Q: The target is a contact-dependent growth inhibition system immunity protein from Streptomyces: MRVPLGELSAADLRTLLSRQVALPYVLPFAVRLLIEEPLLDACFYEGDLLLAAVNAPASAWALLPEPGARLRAVITTLPEAMVAGLTRGAAEDLARFVARPEMLR

The starting nanobody, numbered sequentially, is: QVQLVESGGGLVQAGGSLRLSCAASGFESKKPPQRWYRQAPGKEREWVAAIFAIGGTGYYADSVKGRFTISRDNAKNTVYLQMNSLKPEDTAVYYCNVMTLDEGGGFEEYWGQGTQVTVSA

Computed backbone of the complex, before any changes:
């Protein structure tokens, strides 16, 4: 990957996440955006970047305990009614991510 | 010290409008996510609306979509909730809420004292 990470858009991050490219480098930048706007519509719908991040392989997140803890905290702070307004299956994906023992501190 | 002060509540007839304000002070340099909650007597507090720092996009509970609008005036460090087409069911104390996150995954939650909104039939 030759693109400077500081120049990546939210849409670029969503794309890299879906293609599982350079995840240990991409995920921390995605987390920085998601802390500021968790339900950011990067490409397709509200929460698409968030869902792409939480669905990244556990092996990638295992390398990133601090970014993982930060994202878990953000998800935990979202009102239940706000999460219910997302795409079908989103609440389950978020709950699974928060519950991962390897990601917990 | 961090403070959140709500204002703009009052008594209004059904179909009327009010604009609530939440003035924030004491936050260091950031424009943290801000939320509105409400609590009617004998009921649990419920989320109403949220606005985040980057996008400026408002998010709303289903019960208020299309009637309420959240907005932010960064120059005044103030967040507003414009409430239109008010119904008696909107009667509640409305609370401003801010949540800040640290780098270690901890968070701090701040609440205002609340402002009463009463909607008469």
């Amino acid at each position: 990957m030759r693109v400077p990470l500081g120049e990546l858009s939210a849409a670029d991050l969503r794309t890299l996440l879906s293609r599982q490219v350079a995840l240990p480098y991409v995920l921390p930048f995605a987390v920085r955006l998601l802390i500021e706007e968790p339900l950011l519509d990067a490409c397709f719908y509200e929460g698409d970047l968030l869902l792409a991040a939480v669905n990244a392989p556990a092996s990638a997140w295992a390398l990133l305990p601090e970014p993982g803890a930060r994202l878990r905290a953000v998800i935990t702070t979202l009102p239940e009614a706000m999460v219910a307004g997302l795409t079908r299956g989103a609440a389950e994906d978020l709950a699974r991510f928060v519950a991962r023992p390897e990601m917990l501190r | 010290q961090v403070q959140l002060v709500e204002s703009g509540g009052g008594l209004v007839q059904a179909g009327g409008s009010l604009r609530l304000s939440c003035a924030a002070s004491g936050f260091e340099s950031k424009k943290p996510p801000q939320r509105w909650y409400r609590q009617a007597p004998g009921k649990e507090r419920e989320w109403v609306a949220a606005i985040f720092a980057i996008g400026g996009t408002g998010y709303y509970a289903d019960s208020v979509k299309g009637r309420f609008t959240i907005s932010r005036d960064n120059a005044k460090n103030t967040v507003y909730l414009q409430m239109n087409s008010l119904k008696p069911e909107d009667t509640a104390v409305y609370y401003c809420n801010v949540m800040t996150l640290d780098e270690g995954g901890g968070f701090e939650e701040y609440w205002g004292q609340g402002t009463q909104v009463t909607v008469s039939a």

A: All structures and outcomes here come from comparing computed predictions, not from measurements.

Q: How does the binder substitution L101I stack up against the starting design?

A: Ahead in predicted binding, so it becomes the current lead. In CDR3, leucine only grazes target I35 and A73, whereas isoleucine rests against the target's helical R70, A73 and V74. Its branching may fit that surface better.

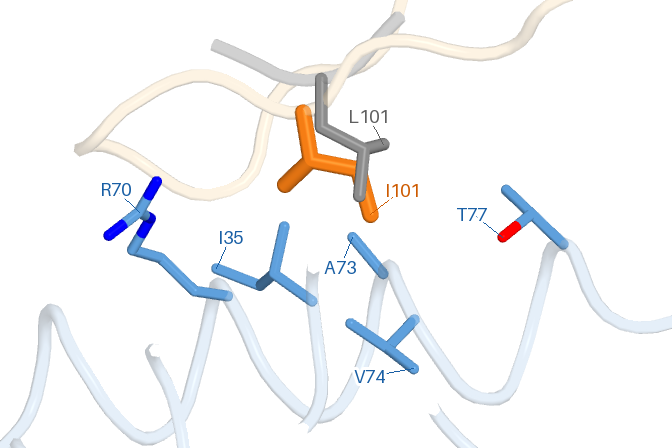
L101I (old side chain gray, new orange) is shown with target R70, A73 and V74 in blue. These views use one predicted model apiece and draw its polar contacts as dashes; the description keeps to bonds found in a majority of the models.

Q: Is R35V worth synthesizing for tighter binding?

A: No, it is predicted to bind far worse. This CDR1 arginine hydrogen-bonds to the backbone of target T77, which valine's side chain cannot do, and the variant has no reliable placement.

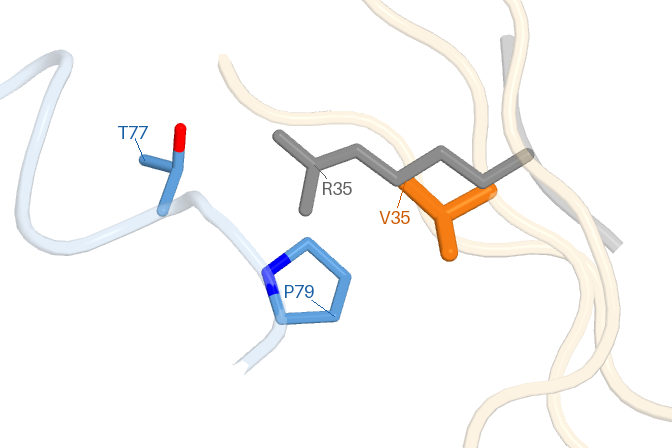
R35V is shown with target T77 and P79.

Q: Would you expect G56R to help engage the target?

A: No, predicted engagement is about the same, so glycine stays. It brushes target E37 from CDR2, and arginine finds no lasting partner despite its complementary charge.

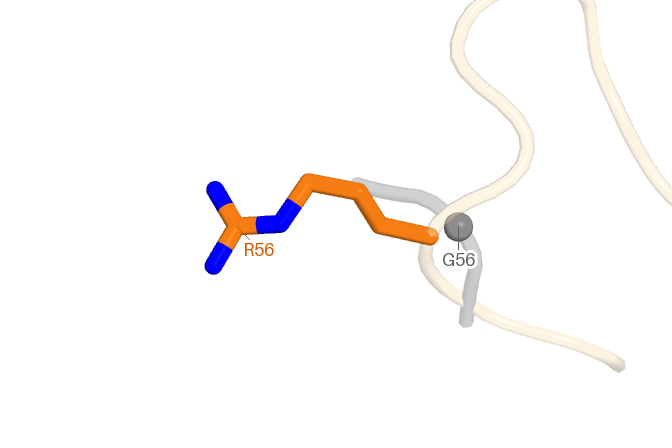
G56R is shown with no target residue close enough to draw.

Q: How does A53S/M99F/I101V compare with the current lead?

A: Behind it in predicted binding. Serine adds a hydrogen bond to target E36, positions 99 and 101 keep their partners, and binder I54 loses its packing against target E37. No single substitution can be blamed.

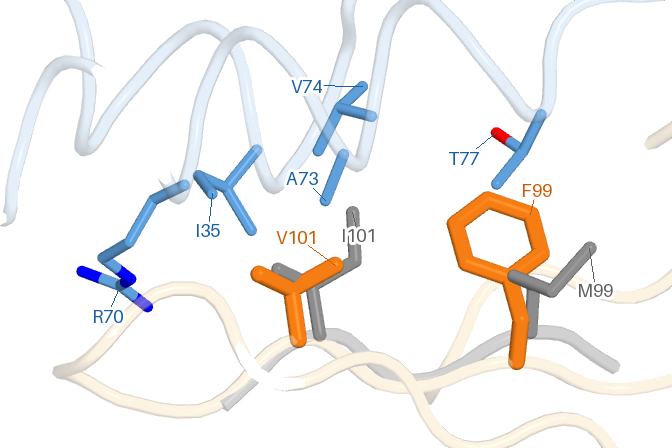
I101V and M99F are shown with target R70, A73, V74 and T77.

Q: Is T57I worth making?

A: No, expect weaker binding. This CDR2 threonine lightly touches target E37 and E46, while isoleucine holds no steady contact. A hydrophobic side chain probably suits these acidic neighbors poorly.

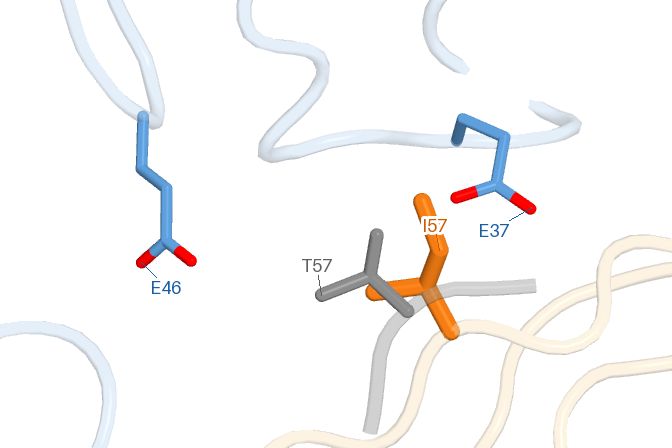
T57I is shown with target E37 and E46.

Q: Should I54R/T57K/M99F help engagement?

A: Yes, it is predicted to help, and all three carry forward. In CDR2, R54 lies against target E36 and E37 as isoleucine does, trading L33 for L40, and K57 gains a salt bridge to target E46. F99 keeps methionine's contact with target T77. Positive charge plausibly suits this acidic patch, though the trial doesn't separate the contributions.

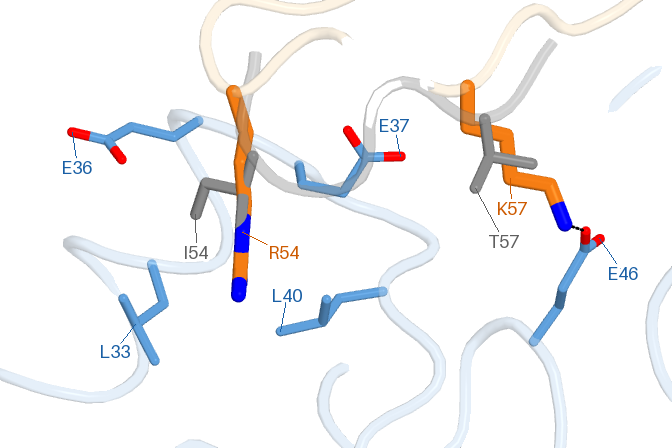
I54R and T57K are shown with target E36, E37, L40 and E46.

Q: Where does F52M/A53S/G105T stand against the current lead?

A: Far behind, by prediction. Beforehand, binder F52 meets target P38, L78 and M82, binder A53 bonds to target E36's backbone, and binder G105 skims a target helix. The variant cannot be placed confidently, so contacts don't identify a cause.

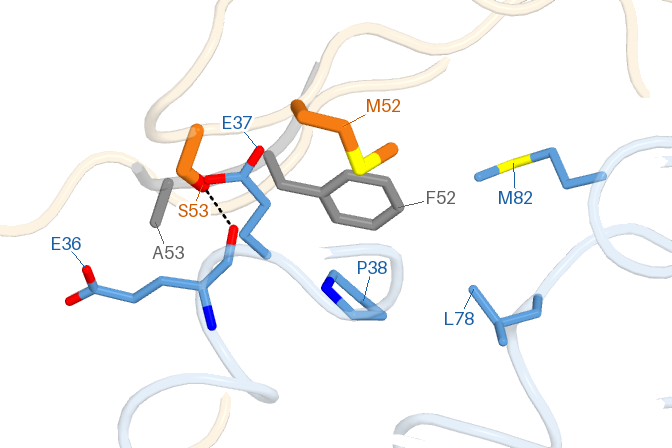
F52M and A53S are shown with target E36, P38, L78 and M82.

Q: Does R54I/K57S/I101V merit synthesis?

A: No, modelled binding is much worse. Position 57 loses its salt bridge to target E46, position 54 its backbone bond to target E36, and position 101 its contact with target I35. Removing two positive charges beside glutamates may contribute.

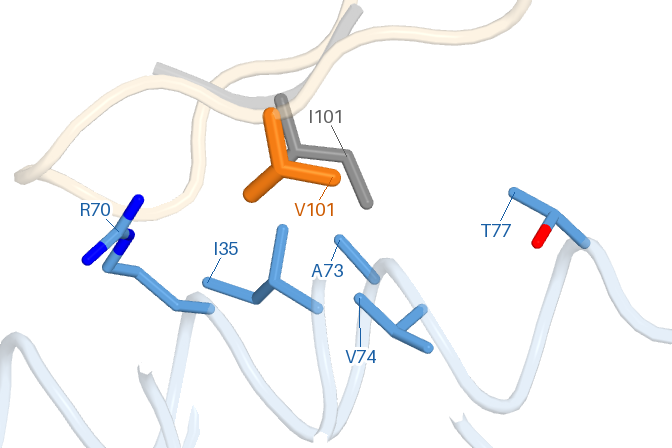
I101V is shown with target I35, R70, A73 and V74.

Q: Would you expect I101F to help?

A: Yes, predicted binding improves, making this the current lead. Phenylalanine keeps target A73 and V74, gives up I35 and R70, and reaches T77, while binder F107 gains target A73 and T76. The two rings may cover the helix better together.

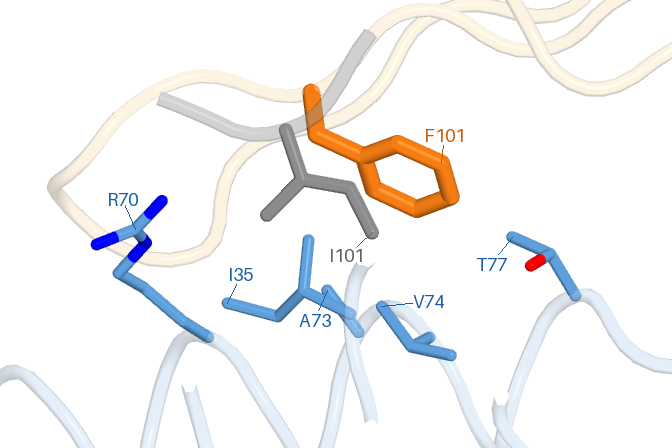
I101F is shown with target A73, V74 and T77.

Q: How does R35S/F52Y/E103W stack up?

A: Behind the current lead, in the predictions. Serine loses arginine's hold on target T77 and P79, and tyrosine trades target L78 for E37. Tryptophan removes a like charge near target E66 but hardly touches it. Losing R35 is a plausible cause, given R35V.

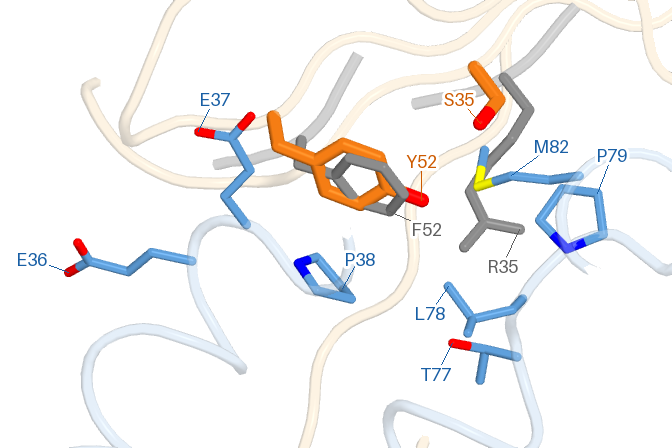
F52Y and R35S are shown with target E37, P38, T77, P79 and M82.

Q: Is F107P worth synthesizing?

A: No, it is expected to bind worse. The CDR3 phenylalanine spans target A73, T76 and T77, whereas proline reaches only A73. Binder F101 also loses target T77, suggesting that the rings support each other.

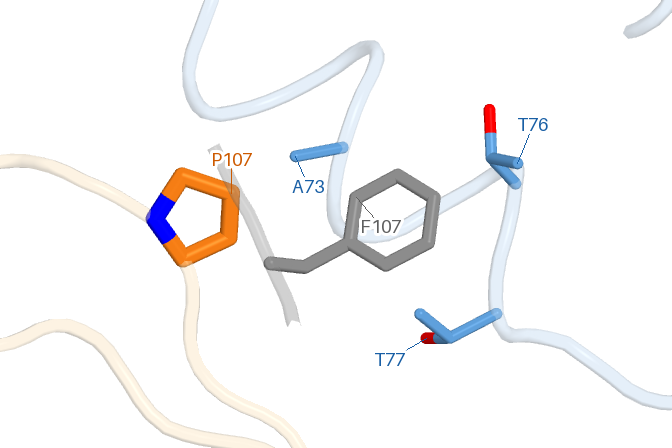
F107P is shown with target A73, T76 and T77.

Q: Would F52W help the binder engage?

A: No, it is predicted to hinder. Tryptophan keeps target P38, L78 and M82 and adds E36 and E37, but binder A53 stops packing against target E36. The larger ring may crowd CDR2.

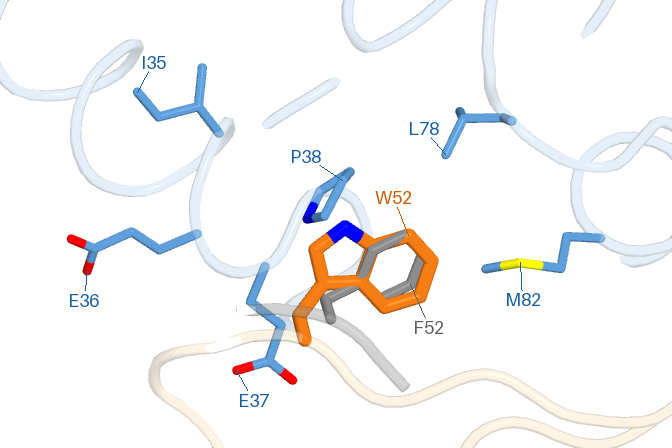
F52W is shown with target E36, E37, P38, L78 and M82.

Q: How does R54N compare?

A: It trails the current lead in predicted binding. Asparagine keeps the backbone bond to target E36 and contact with E37, but no longer packs against E36. Arginine's reach and charge probably both matter.

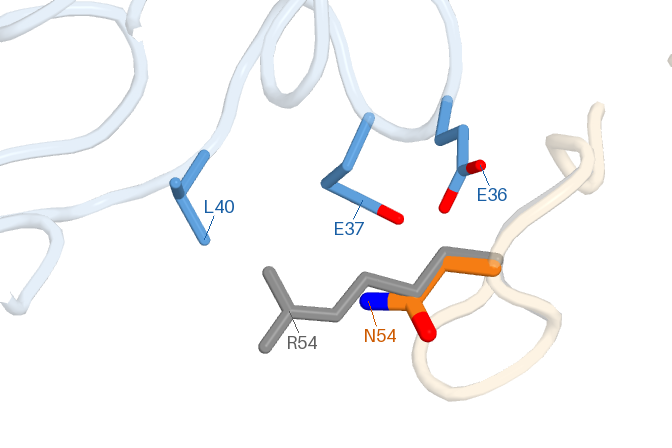
R54N is shown with target E36, E37 and L40.

Q: Is G105Q worth making?

A: No, expect far weaker binding. This CDR3 glycine skims target A69, R70 and A73. Glutamine finds no stable partner, and binder F101 and F107 lose target T77 and T76, respectively. Glycine's smallness or flexibility may let the loop settle against the helix.

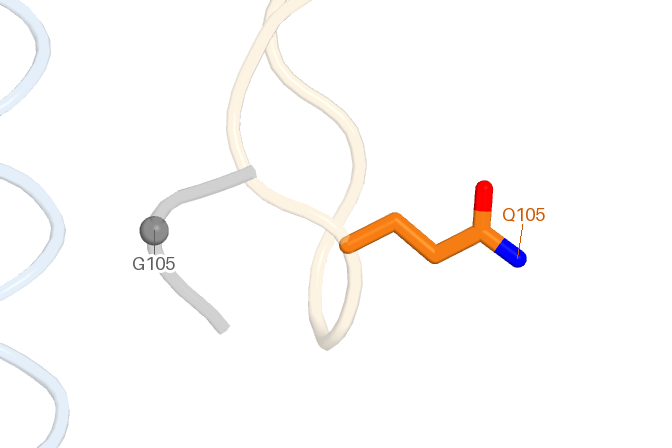
G105Q is shown with the old binder laid onto the new pose and no target residue close enough to draw.

Q: Should R54K/E103F/G105T aid engagement?

A: No, the prediction is much worse. Lysine loses the backbone bond to target E36 and contact with E37. F103 gains target R70, but T105 holds nothing steadily, and binder F101 loses target V74 and T77. This fits a need for G105 without isolating it.

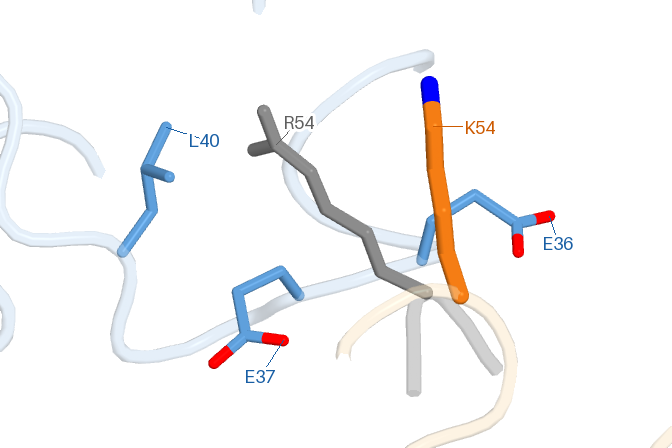
R54K is shown with target E36, E37 and L40.

Q: How does F52M/E103N/G105V fare against the current lead?

A: Far behind in modelled binding. Methionine retains only target M82, asparagine grazes target R70, and binder Y59 loses its hydrogen bond to target E37. Valine does meet target E66 and A69, but that doesn't rescue the combination.

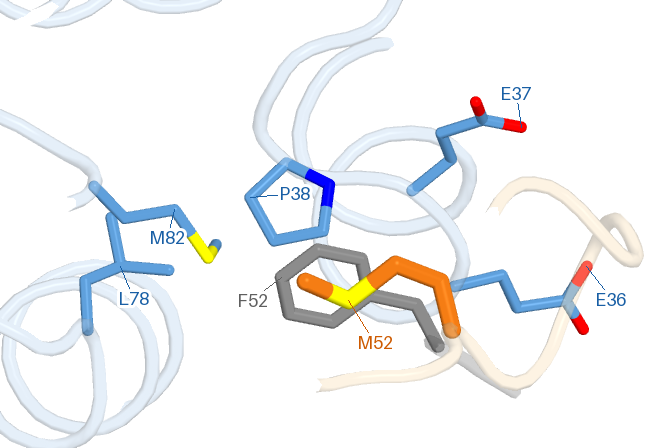
F52M is shown with target P38, L78 and M82.

Q: Does A53G/G55L/F99L merit synthesis?

A: No, predicted binding falls sharply. G53 keeps its backbone bond to target E36 but loses the packing, and binder R54 loses both. L55 finds no steady partner where glycine brushes target E37, while L99 still meets target T77. A disturbed CDR2 may be responsible.

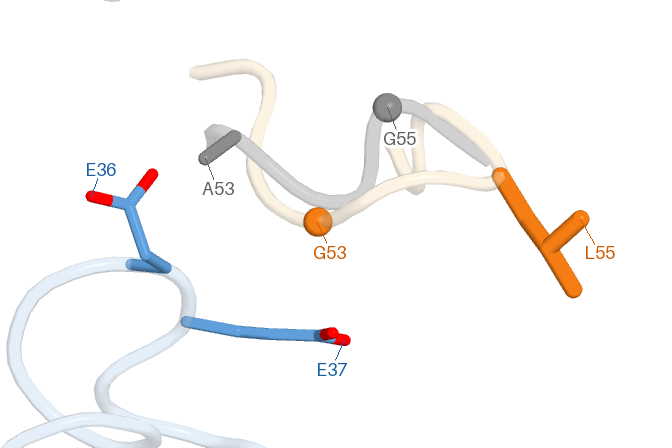
A53G and G55L are shown with target E36 and E37, the old binder laid onto the new pose.

Q: Would you expect Y59N to help?

A: No, it is predicted to hinder engagement greatly. This CDR2 tyrosine hydrogen-bonds to target E37 and lies against E37, L39, E46 and M82. Asparagine, probably too short, merely grazes target L39 and M82.

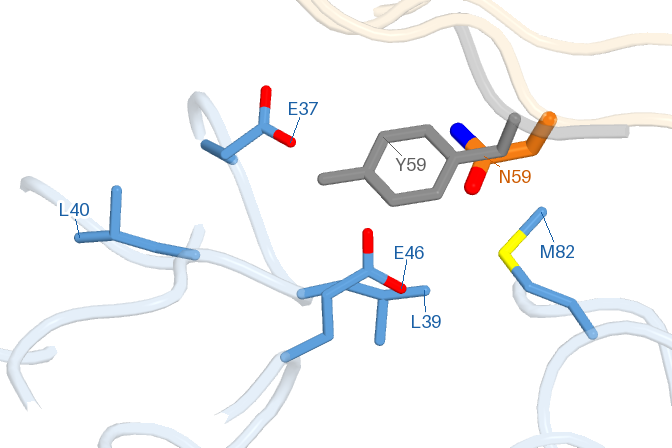
Y59N is shown with target E37, L39, E46 and M82.

Q: Which design comes out best overall?

A: The one carrying I54R/T57K/M99F/L101F, predicted to bind far better than the start, with a confidently modelled interface: QVQLVESGGGLVQAGGSLRLSCAASGFESKKPPQRWYRQAPGKEREWVAAIFARGGKGYYADSVKGRFTISRDNAKNTVYLQMNSLKPEDTAVYYCNVFTFDEGGGFEEYWGQGTQVTVSA

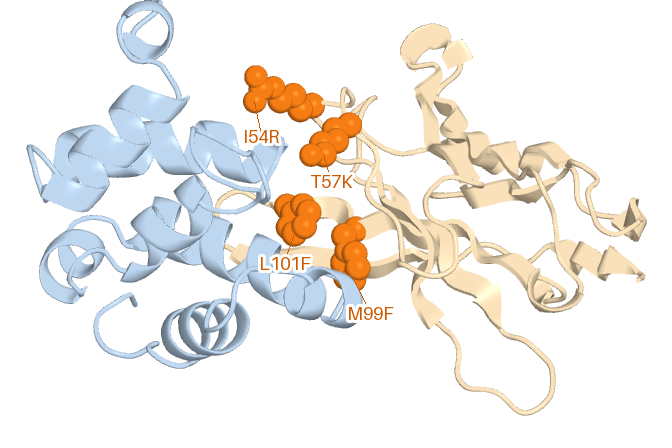
The final complex shows the target in pale blue and the binder in pale orange, with changed side chains as orange spheres.

Q: What does this target want from a binder?

A: Along the target's A73 to T77 helix, the predictions favor aromatic side chains at binder 101 and 107, with glycine at 105. F99 sits there too, though its own benefit is untested. Facing target E36, E37 and E46, they favor positive R54 and K57, the ring and hydroxyl of Y59, and backbone bonding from positions 53 and 54.

They also favor keeping binder R35 for its bond to target T77, and phenylalanine at 52 against target P38, L78 and M82. Framework W47, never varied, covers target P79, A81 and M82.

They disfavor shortening binder R35, R54, Y59 or F107, enlarging F52, placing isoleucine at 57, or giving 105 a side chain. Extra contacts alone don't ensure better predicted binding, and added charge seems useful only where it reaches a partner.